Side-chain changes in a minibinder against a putative pre-16S rRNA nuclease

The binder covered a mixed surface on the putative pre-16S rRNA nuclease from Planctomycetota. Strands and their connecting loops formed one part of the site and helices formed the other, with hydrophobic side chains lying among charged ones, most of them basic. The binder was an 80-residue miniprotein of three helices. All structures and outcomes here were computed rather than measured, and real binding may differ.

Target sequence: MKRTALPERGRIAGLDYGKTRIGIALSDPGRVLATPWSVYQRRGPSQDAAYFQKLVQQEEIVLFVLGLPVHCDGTESEVSLEVREFGKWLESVTRVPVVYMDERFSTQTAETWLRTANLSRKERQKRVDKLAAQIILSSYLAILKRGDAPPSWTPSPLDDSSSSEE

Starting binder sequence: MTKAEEMRARNEVFMKRVALRLDEPEFRVGLGIMLQQLKDSIDLALEGGTPTEKQRKEIKEAADNIGFFIYHFREKVANQ

Folding the sequences together gives this model.
Amino acid sequence: MKRTALPERGRIAGLDYGKTRIGIALSDPGRVLATPWSVYQRRGPSQDAAYFQKLVQQEEIVLFVLGLPVHCDGTESEVSLEVREFGKWLESVTRVPVVYMDERFSTQTAETWLRTANLSRKERQKRVDKLAAQIILSSYLAILKRGDAPPSWTPSPLDDSSSSEE
Amino acid sequence: MTKAEEMRARNEVFMKRVALRLDEPEFRVGLGIMLQQLKDSIDLALEGGTPTEKQRKEIKEAADNIGFFIYHFREKVANQ
């Protein structure tokens, strides 16, 4: 149990998945605060892989946190399935583990914060993704501060088995 | 350089990058979110009585990061 134990060193990145853009937030090296970082425009599998590999190397990322936009009424969205596929791909190309946060309202919350900045709707749309990523990452860091196991509800293939996966 | 000194230097570089981007509205908003995160962490630590060593370390690191941010923010204002 504990293949999700984090190395002592390295940052955590939060990601707000989108079909054309991915919002990115980074923690400080101490994993205490989350900040917005950038929005990556997707270009294709080869270029995207190179981008995230470089990001991992340059920022020493040891964990990606992906938001899952699950509906509050319990229905699974088409987007949540895409996020899971992206997460598996990301883990395969970077070798960095991916965990998922149930972030039903991250974009709405980011929009609410952005409205305080006196920006037009179009200007907010350019910026909301990295703030949504910040909110996703902030939620994850808050759970880490309680000392609990990482909160990712992956459909765990490990029920309660403590045997190592290998 | 020790691991602690290395981490502090990396924290400063990171927070400087954030401070230098305050012309971008989303970074000003992100500061608000970051301050809310810090407040929630402090409130939680105080709710539990004496903060744990991990809580104290996290609060100190967050305070140091905010100090780096403030320093570079004031430097940016002075250059206008």

The binder's first helix lay across the target's strands, near target Thr35 and Trp37. Its second ran along the target's helices, past Trp113 and Gln134, and its third met the target loop carrying Val32 and Leu33. Each variant was made from the best design so far, called the parent, and compared with it.

The first variant changed glutamate 26 to arginine in the binder's second helix. Glu26 had formed salt bridges with target Arg127 and Lys130 and rested against Leu131. In the prediction, this variant looked like a far worse binder than the parent, and it was set aside. It could not be placed on the target with confidence, so its contacts were unknown. The likely cause was charge reversal, which would turn attraction to two basic side chains into repulsion.

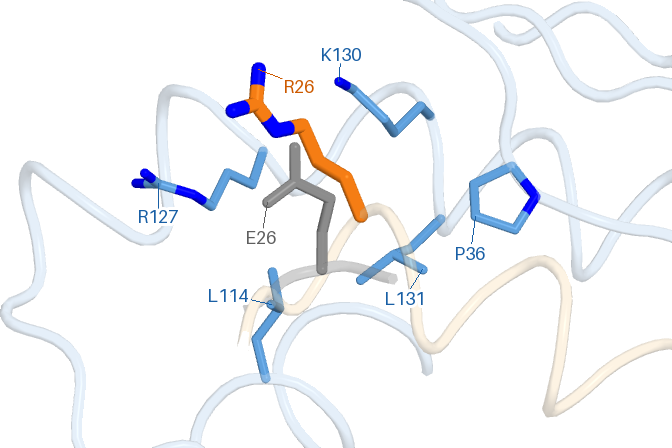
Glutamate 26 (gray) to arginine (orange), with the variant laid onto the parent's pose and target Arg127, Lys130 and Leu131 in blue. These views use one predicted model apiece and draw its polar contacts as dashes; a bond that most other predictions lack is treated as absent in the text.

The next variant combined methionine 34 to serine, in the second helix, with glutamate 58 to threonine, in the third. Met34 had touched target Leu33, and Glu58 target Val32. With both changes, engagement with the target was expected to be severely impaired, and the parent stayed. Ser34 still touched Leu33 and formed hydrogen bonds to target Gln134 and the Ala34 backbone, while Thr58 lay against target Lys145. However, binder Gln37 lost its contact with Leu33 and its hydrogen bonds to the backbone of target Val32 and Ala34. The new bonds may have been a poor trade for the old, though neither change could be blamed alone.

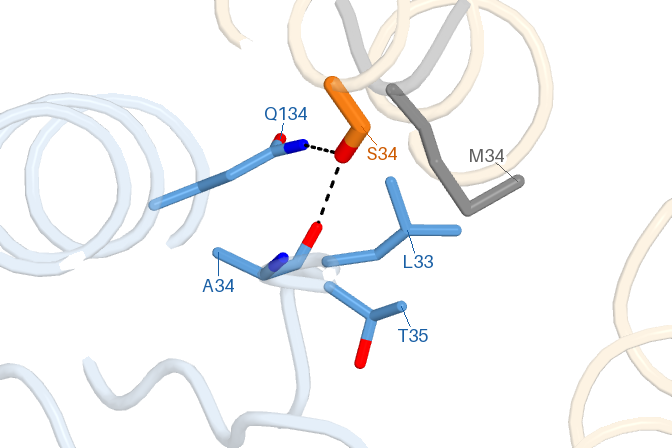
Methionine 34 to serine, with target Leu33, Ala34, Thr35 and Gln134.

Methionine 34 to isoleucine followed, replacing the same contact with target Leu33 by another hydrophobic side chain. This change was predicted to lower affinity sharply and was not kept. No reliable bound arrangement emerged. Isoleucine branches next to the backbone and serine is short, so both results at this position would fit a need for methionine's long, flexible chain.

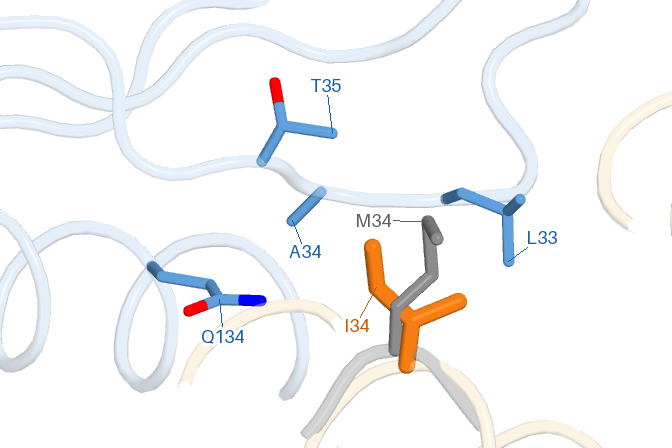
Methionine 34 to isoleucine, with target Leu33, Ala34, Thr35 and Gln134.

Glutamate 12 to asparagine, in the first helix, came together with alanine 45 to glycine, in the second. Neither original residue had a consistent contact with the target. The modelled variant looked like a far better binder than the parent, and it became the new parent. Asn12 and Gly45 made no lasting contacts either, but the interface shifted elsewhere. Binder Glu24 gained a salt bridge to target Lys130, binder Leu44 met target Lys145, and binder Ala62 met target Val32, while binder Gln37 lost its hydrogen bond to the Val32 backbone. Both new residues favor helices less than those they replaced, so they may have let the helices settle differently. Their separate contributions were unknown.

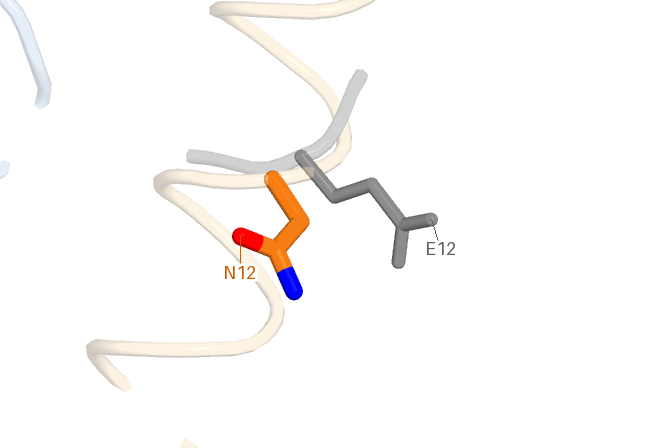
Glutamate 12 to asparagine, with no target residue near enough to be drawn.

On this parent, glycine 67 was changed to arginine, at a third-helix position with no stable target contact. Engagement was expected to be preserved, and without a gain the parent was retained. Arg67 did not engage the target either, which probably explained why so large an addition mattered so little.

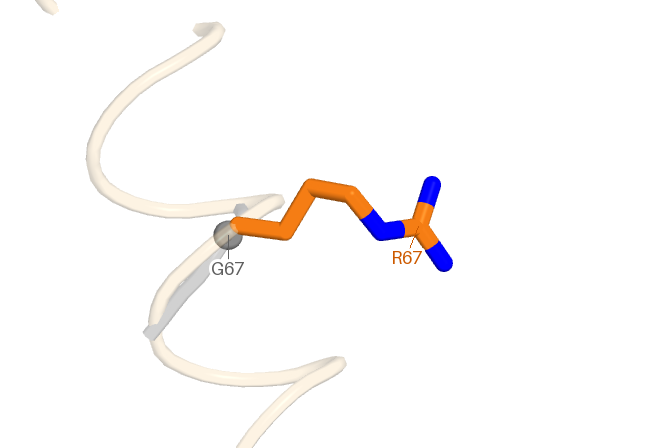
Glycine 67 to arginine, with no target residue near enough to be drawn.

Glutamate 6 to aspartate shortened a first-helix side chain that, in the parent, only grazed target Arg9. The change was predicted to preserve affinity and was not carried forward. Asp6 kept the negative charge but had no persistent partner, suggesting that the glancing contact had contributed little.

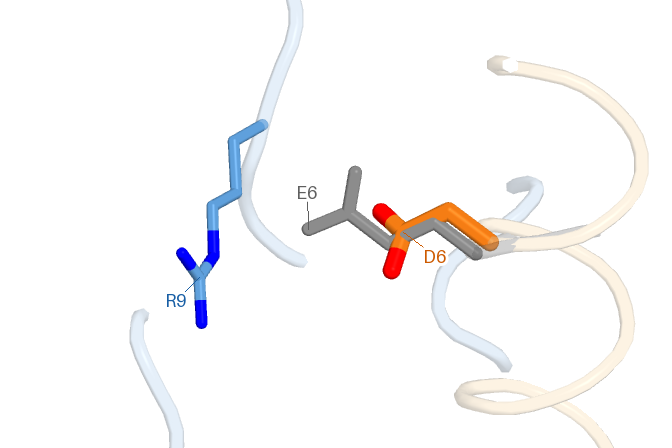
Glutamate 6 to aspartate, with target Arg9.

Valine 29 to leucine and glutamine 37 to arginine were then made together in the second helix. Val29 had sat against target Trp113 and Leu131. Gln37 had touched target Leu33 and Ser138 and formed a hydrogen bond to the Ala34 backbone. The variant looked like a much weaker binder in the prediction and was dropped. Its position on the target was too uncertain to assign contacts. A long, positive arginine might have disrupted the backbone hydrogen bond, or leucine might have fitted poorly, and this pair could not distinguish the two.

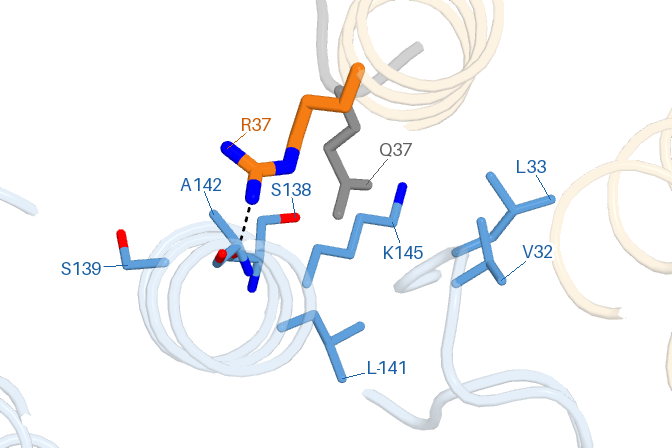
Glutamine 37 to arginine, with target residues including Val32, Leu33, Ser138 and Lys145.

Glycine 32 to tryptophan altered a second-helix residue that had just brushed target Trp113. With this change, the binder's engagement was expected to suffer greatly, so the parent stood. The prediction gave no dependable placement. Glycine lets a helix approach its partner closely, and there was plausibly no room for a bulky indole ring beside the target's own.

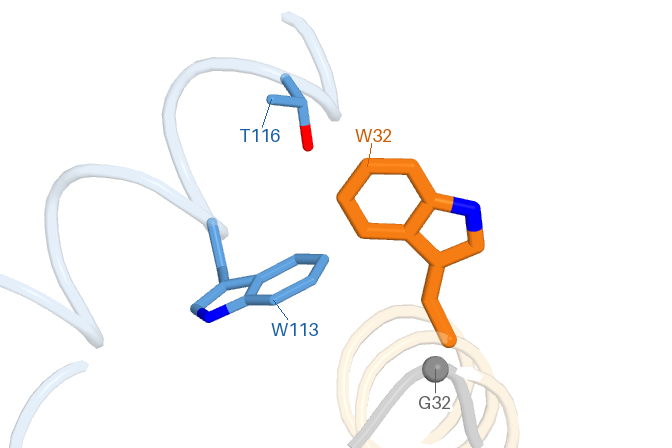
Glycine 32 to tryptophan, with target Trp113 and Thr116.

Another variant paired phenylalanine 14 to asparagine with leucine 44 to aspartate. Phe14, in the first helix, had nestled among target Arg11, Leu26, Ser27, Asp28, Pro29, Thr35 and Trp37. Leu44, in the second, had leaned on target Lys145 and Arg146. The pair was predicted to be strongly affinity-lowering and was rejected. Asn14 reached only Trp37, while Asp44 formed a salt bridge with Arg146. The first helix also shifted its contacts: binder Arg10 left target Arg9 and Pro29 for the Gln58 backbone, and binder Met7 picked up target Gly10 and Glu60. Losing the broad aromatic contact seemed the likelier cause, although the pair alone could not establish that.

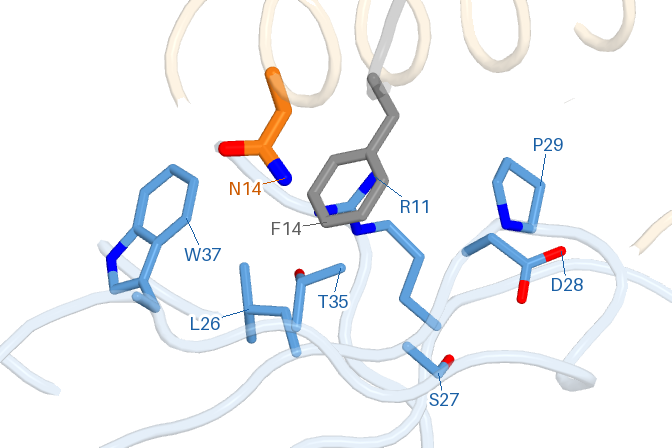
Phenylalanine 14 to asparagine, with target residues including Arg11, Leu26, Pro29, Thr35 and Trp37.

Arginine 28 to glutamate reversed a charge in the second helix, where Arg28 had no regular partner on the target. The computed variant looked like a better binder than the parent and replaced it, carrying Asn12 and Gly45 along. Glu28 had no regular partner either. Elsewhere, binder Met15 gained contact with target Thr35, and binder Val18 with target Trp37. Binder Arg21 no longer sat near the like charge of target Lys130, though binder Glu24 lost its salt bridge to that lysine. Binder Arg10 stopped resting on target Arg9 and came near Arg11. A more negative binder may have suited this largely basic surface, but no direct contact explained the gain.

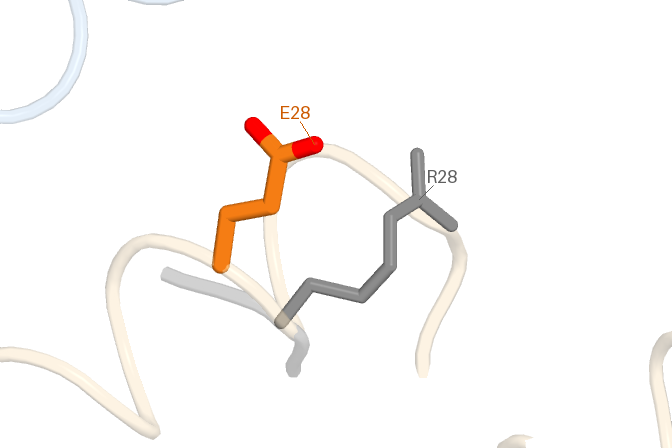
Arginine 28 to glutamate, with no target residue near enough to be drawn.

Arginine 21 was next changed to valine, at the end of the first helix. Arg21 had lain against target Trp37 and formed a hydrogen bond to its backbone. Engagement was predicted to be badly impaired, and the change was discarded. The variant had no trustworthy bound structure. Valine's short side chain cannot donate a hydrogen bond, so it probably removed an anchor to the target's strand.

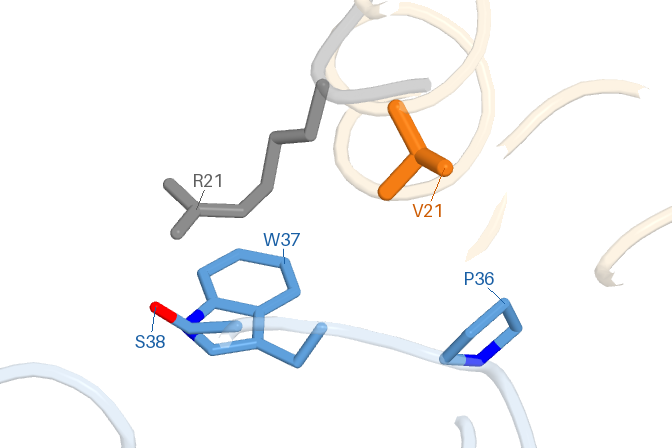
Arginine 21 to valine, with the variant laid onto the parent's pose beside target Pro36, Trp37 and Ser38.

Asparagine 11 to arginine, in the first helix, was combined with serine 41 to asparagine, in the second. Asn11 had skimmed target Asp28, Pro29 and Gly30, and Ser41 had formed a hydrogen bond with target Lys145. The pair was computed to leave affinity about unchanged, and the parent remained. Arg11 rested on Pro29, and Asn41 touched Lys145 without the hydrogen bond. Either both changes mattered little or their effects cancelled.

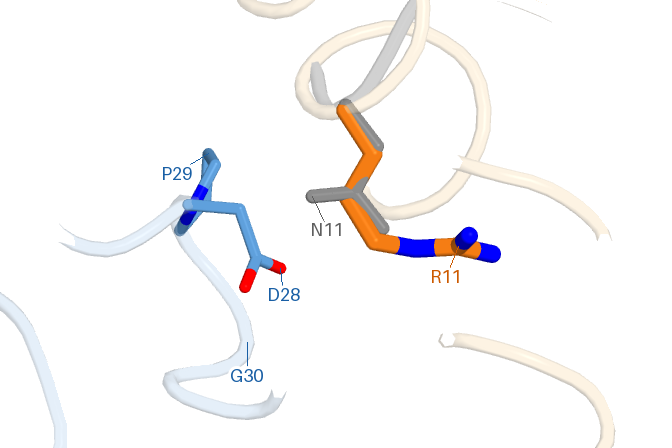
Asparagine 11 to arginine, with target Asp28, Pro29 and Gly30.

Leucine 44 to aspartate was then made alone, again replacing the side chain that lay against target Lys145 and Arg146. As modelled, the variant looked like neither a better nor a worse binder than the parent, and it was not adopted. Asp44 formed a salt bridge with Arg146 while binder Glu47 lost its own, apparently an even exchange. Although the parent now carried Glu28, this result pointed to the loss of Phe14 as the main problem in the earlier pair.

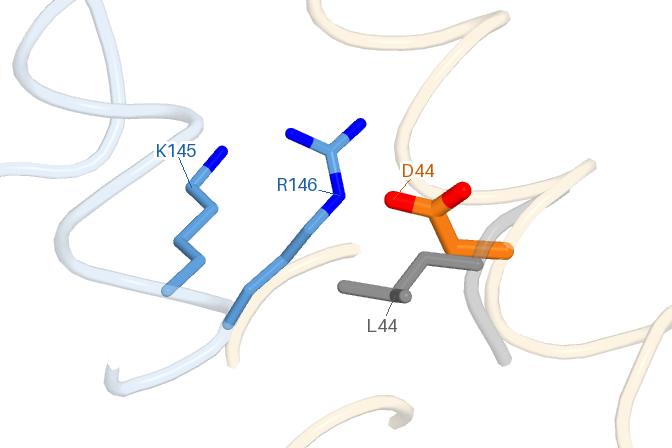
Leucine 44 to aspartate, with target Lys145 and Arg146.

Proline 25 to glutamate and glutamine 37 to glutamate added two acids to the second helix. Pro25 had touched target Leu119. Gln37 had met target Leu33, Ala34 and Ser138, with a hydrogen bond to the Ala34 backbone. With both changes, engagement was expected to hold at about the same level, and the parent was kept. Glu25 still touched Leu119 and added a salt bridge to target Arg127, Glu37 reproduced glutamine's contacts, and binder Asn11 gained a hydrogen bond to the backbone of target Gly30. Glutamate's similar shape probably suited position 37. The added polar contacts may have done little because they had to compete with water.

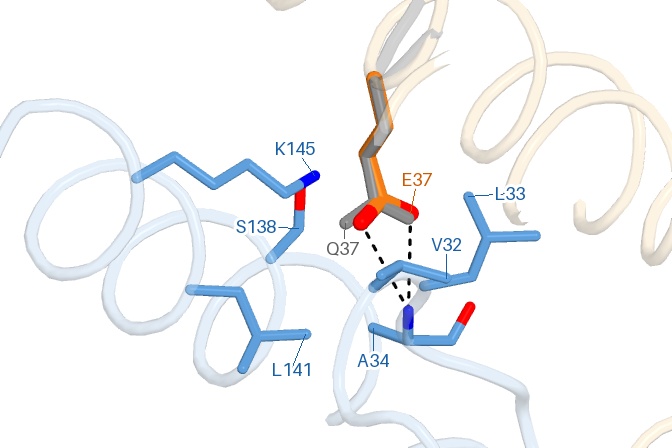
Glutamine 37 to glutamate, with target residues including Leu33, Ala34, Ser138 and Lys145.

Valine 29 to phenylalanine enlarged a second-helix side chain that had contacted target Trp113, Leu114 and Leu131. The change was predicted to be affinity-preserving and was not taken up. Phe29 kept Trp113 and Leu131, gave up Leu114, and reached target Ala110 and Ile135. Meanwhile, binder Ile33 lost contact with Ile135, and binder Arg10 lost its salt bridge to target Glu60, so gains and losses appeared to balance. Room for a ring here made Arg37 the likelier culprit in the earlier pairing with Leu29, though neither of those was tested alone.

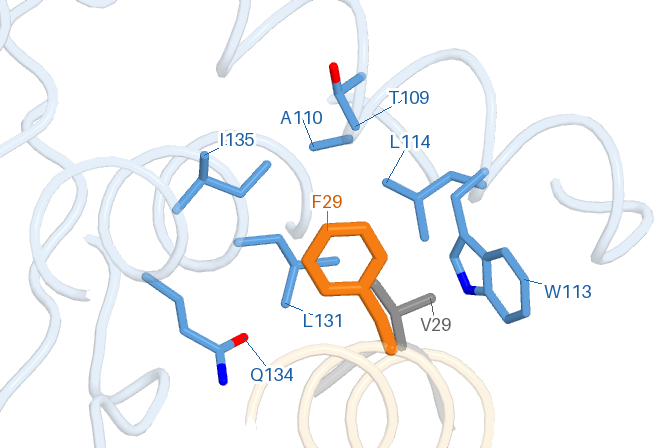
Valine 29 to phenylalanine, with target residues including Ala110, Trp113, Leu114, Leu131 and Ile135.

Arginine 17 to glutamine removed a charge from the first helix. Arg17 had rested on target Trp37 and formed a salt bridge with Glu59, while lying near the positive target Arg11. The variant's predicted binding looked much like the parent's, and the parent stayed. Gln17 kept only the Trp37 contact. Removing an attraction and a repulsion together probably left little net effect.

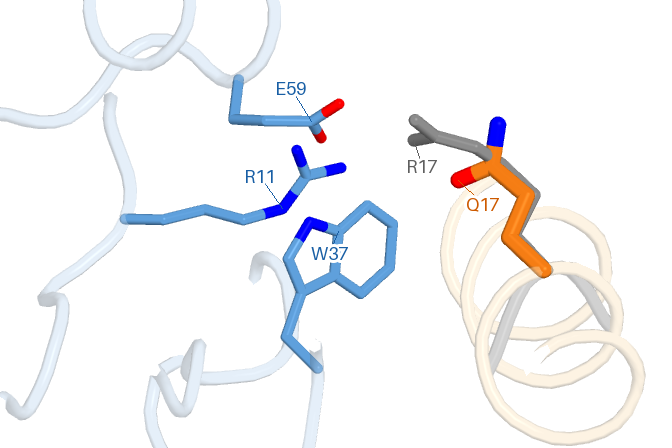
Arginine 17 to glutamine, with target Arg11, Trp37 and Glu59.

The best design overall carried glutamate 12 to asparagine, arginine 28 to glutamate and alanine 45 to glycine. It was predicted to bind far better than the starting design, and its interface was modelled with confidence.

Final binder sequence: MTKAEEMRARNNVFMKRVALRLDEPEFEVGLGIMLQQLKDSIDLGLEGGTPTEKQRKEIKEAADNIGFFIYHFREKVANQ

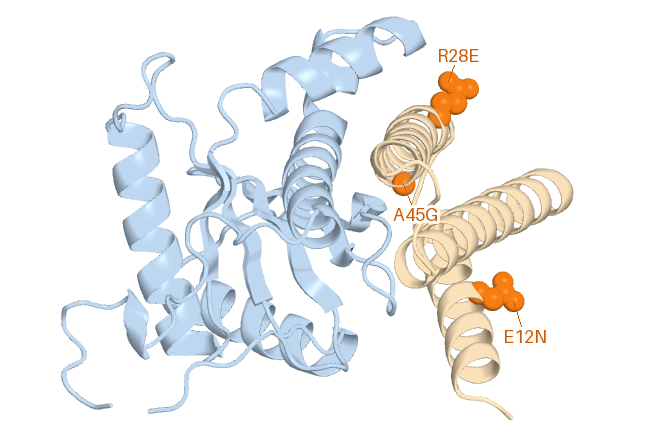
The whole final complex, with the target in pale blue, the binder in pale orange and the side chains that differ from the start as orange spheres.

Against this target, the predictions favored keeping the binder's main contacts intact. In the first helix, that meant an aromatic ring at position 14, spread over the target's strands and loop, and an arginine at 21 reaching the backbone of target Trp37. In the second, it meant an acid at 26 facing target Arg127 and Lys130, a small residue at 32 and a flexible methionine at 34. Position 29 accepted hydrophobic valine or phenylalanine against target Trp113, and position 37 accepted glutamine or, in a paired change, glutamate at the backbone of target Ala34.

The predicted gains came from outside the direct contacts, with Asn12 and Gly45 together and an acid at 28, while binder positions 6, 17, 44 and 67 tolerated the changes tried. The predictions disfavored a positive charge at 26, bulk at 32, and side chains branched next to the backbone at 21 or 34. On the less certain evidence of paired changes, they also disfavored a small polar residue at 14 or 34 and arginine at 37.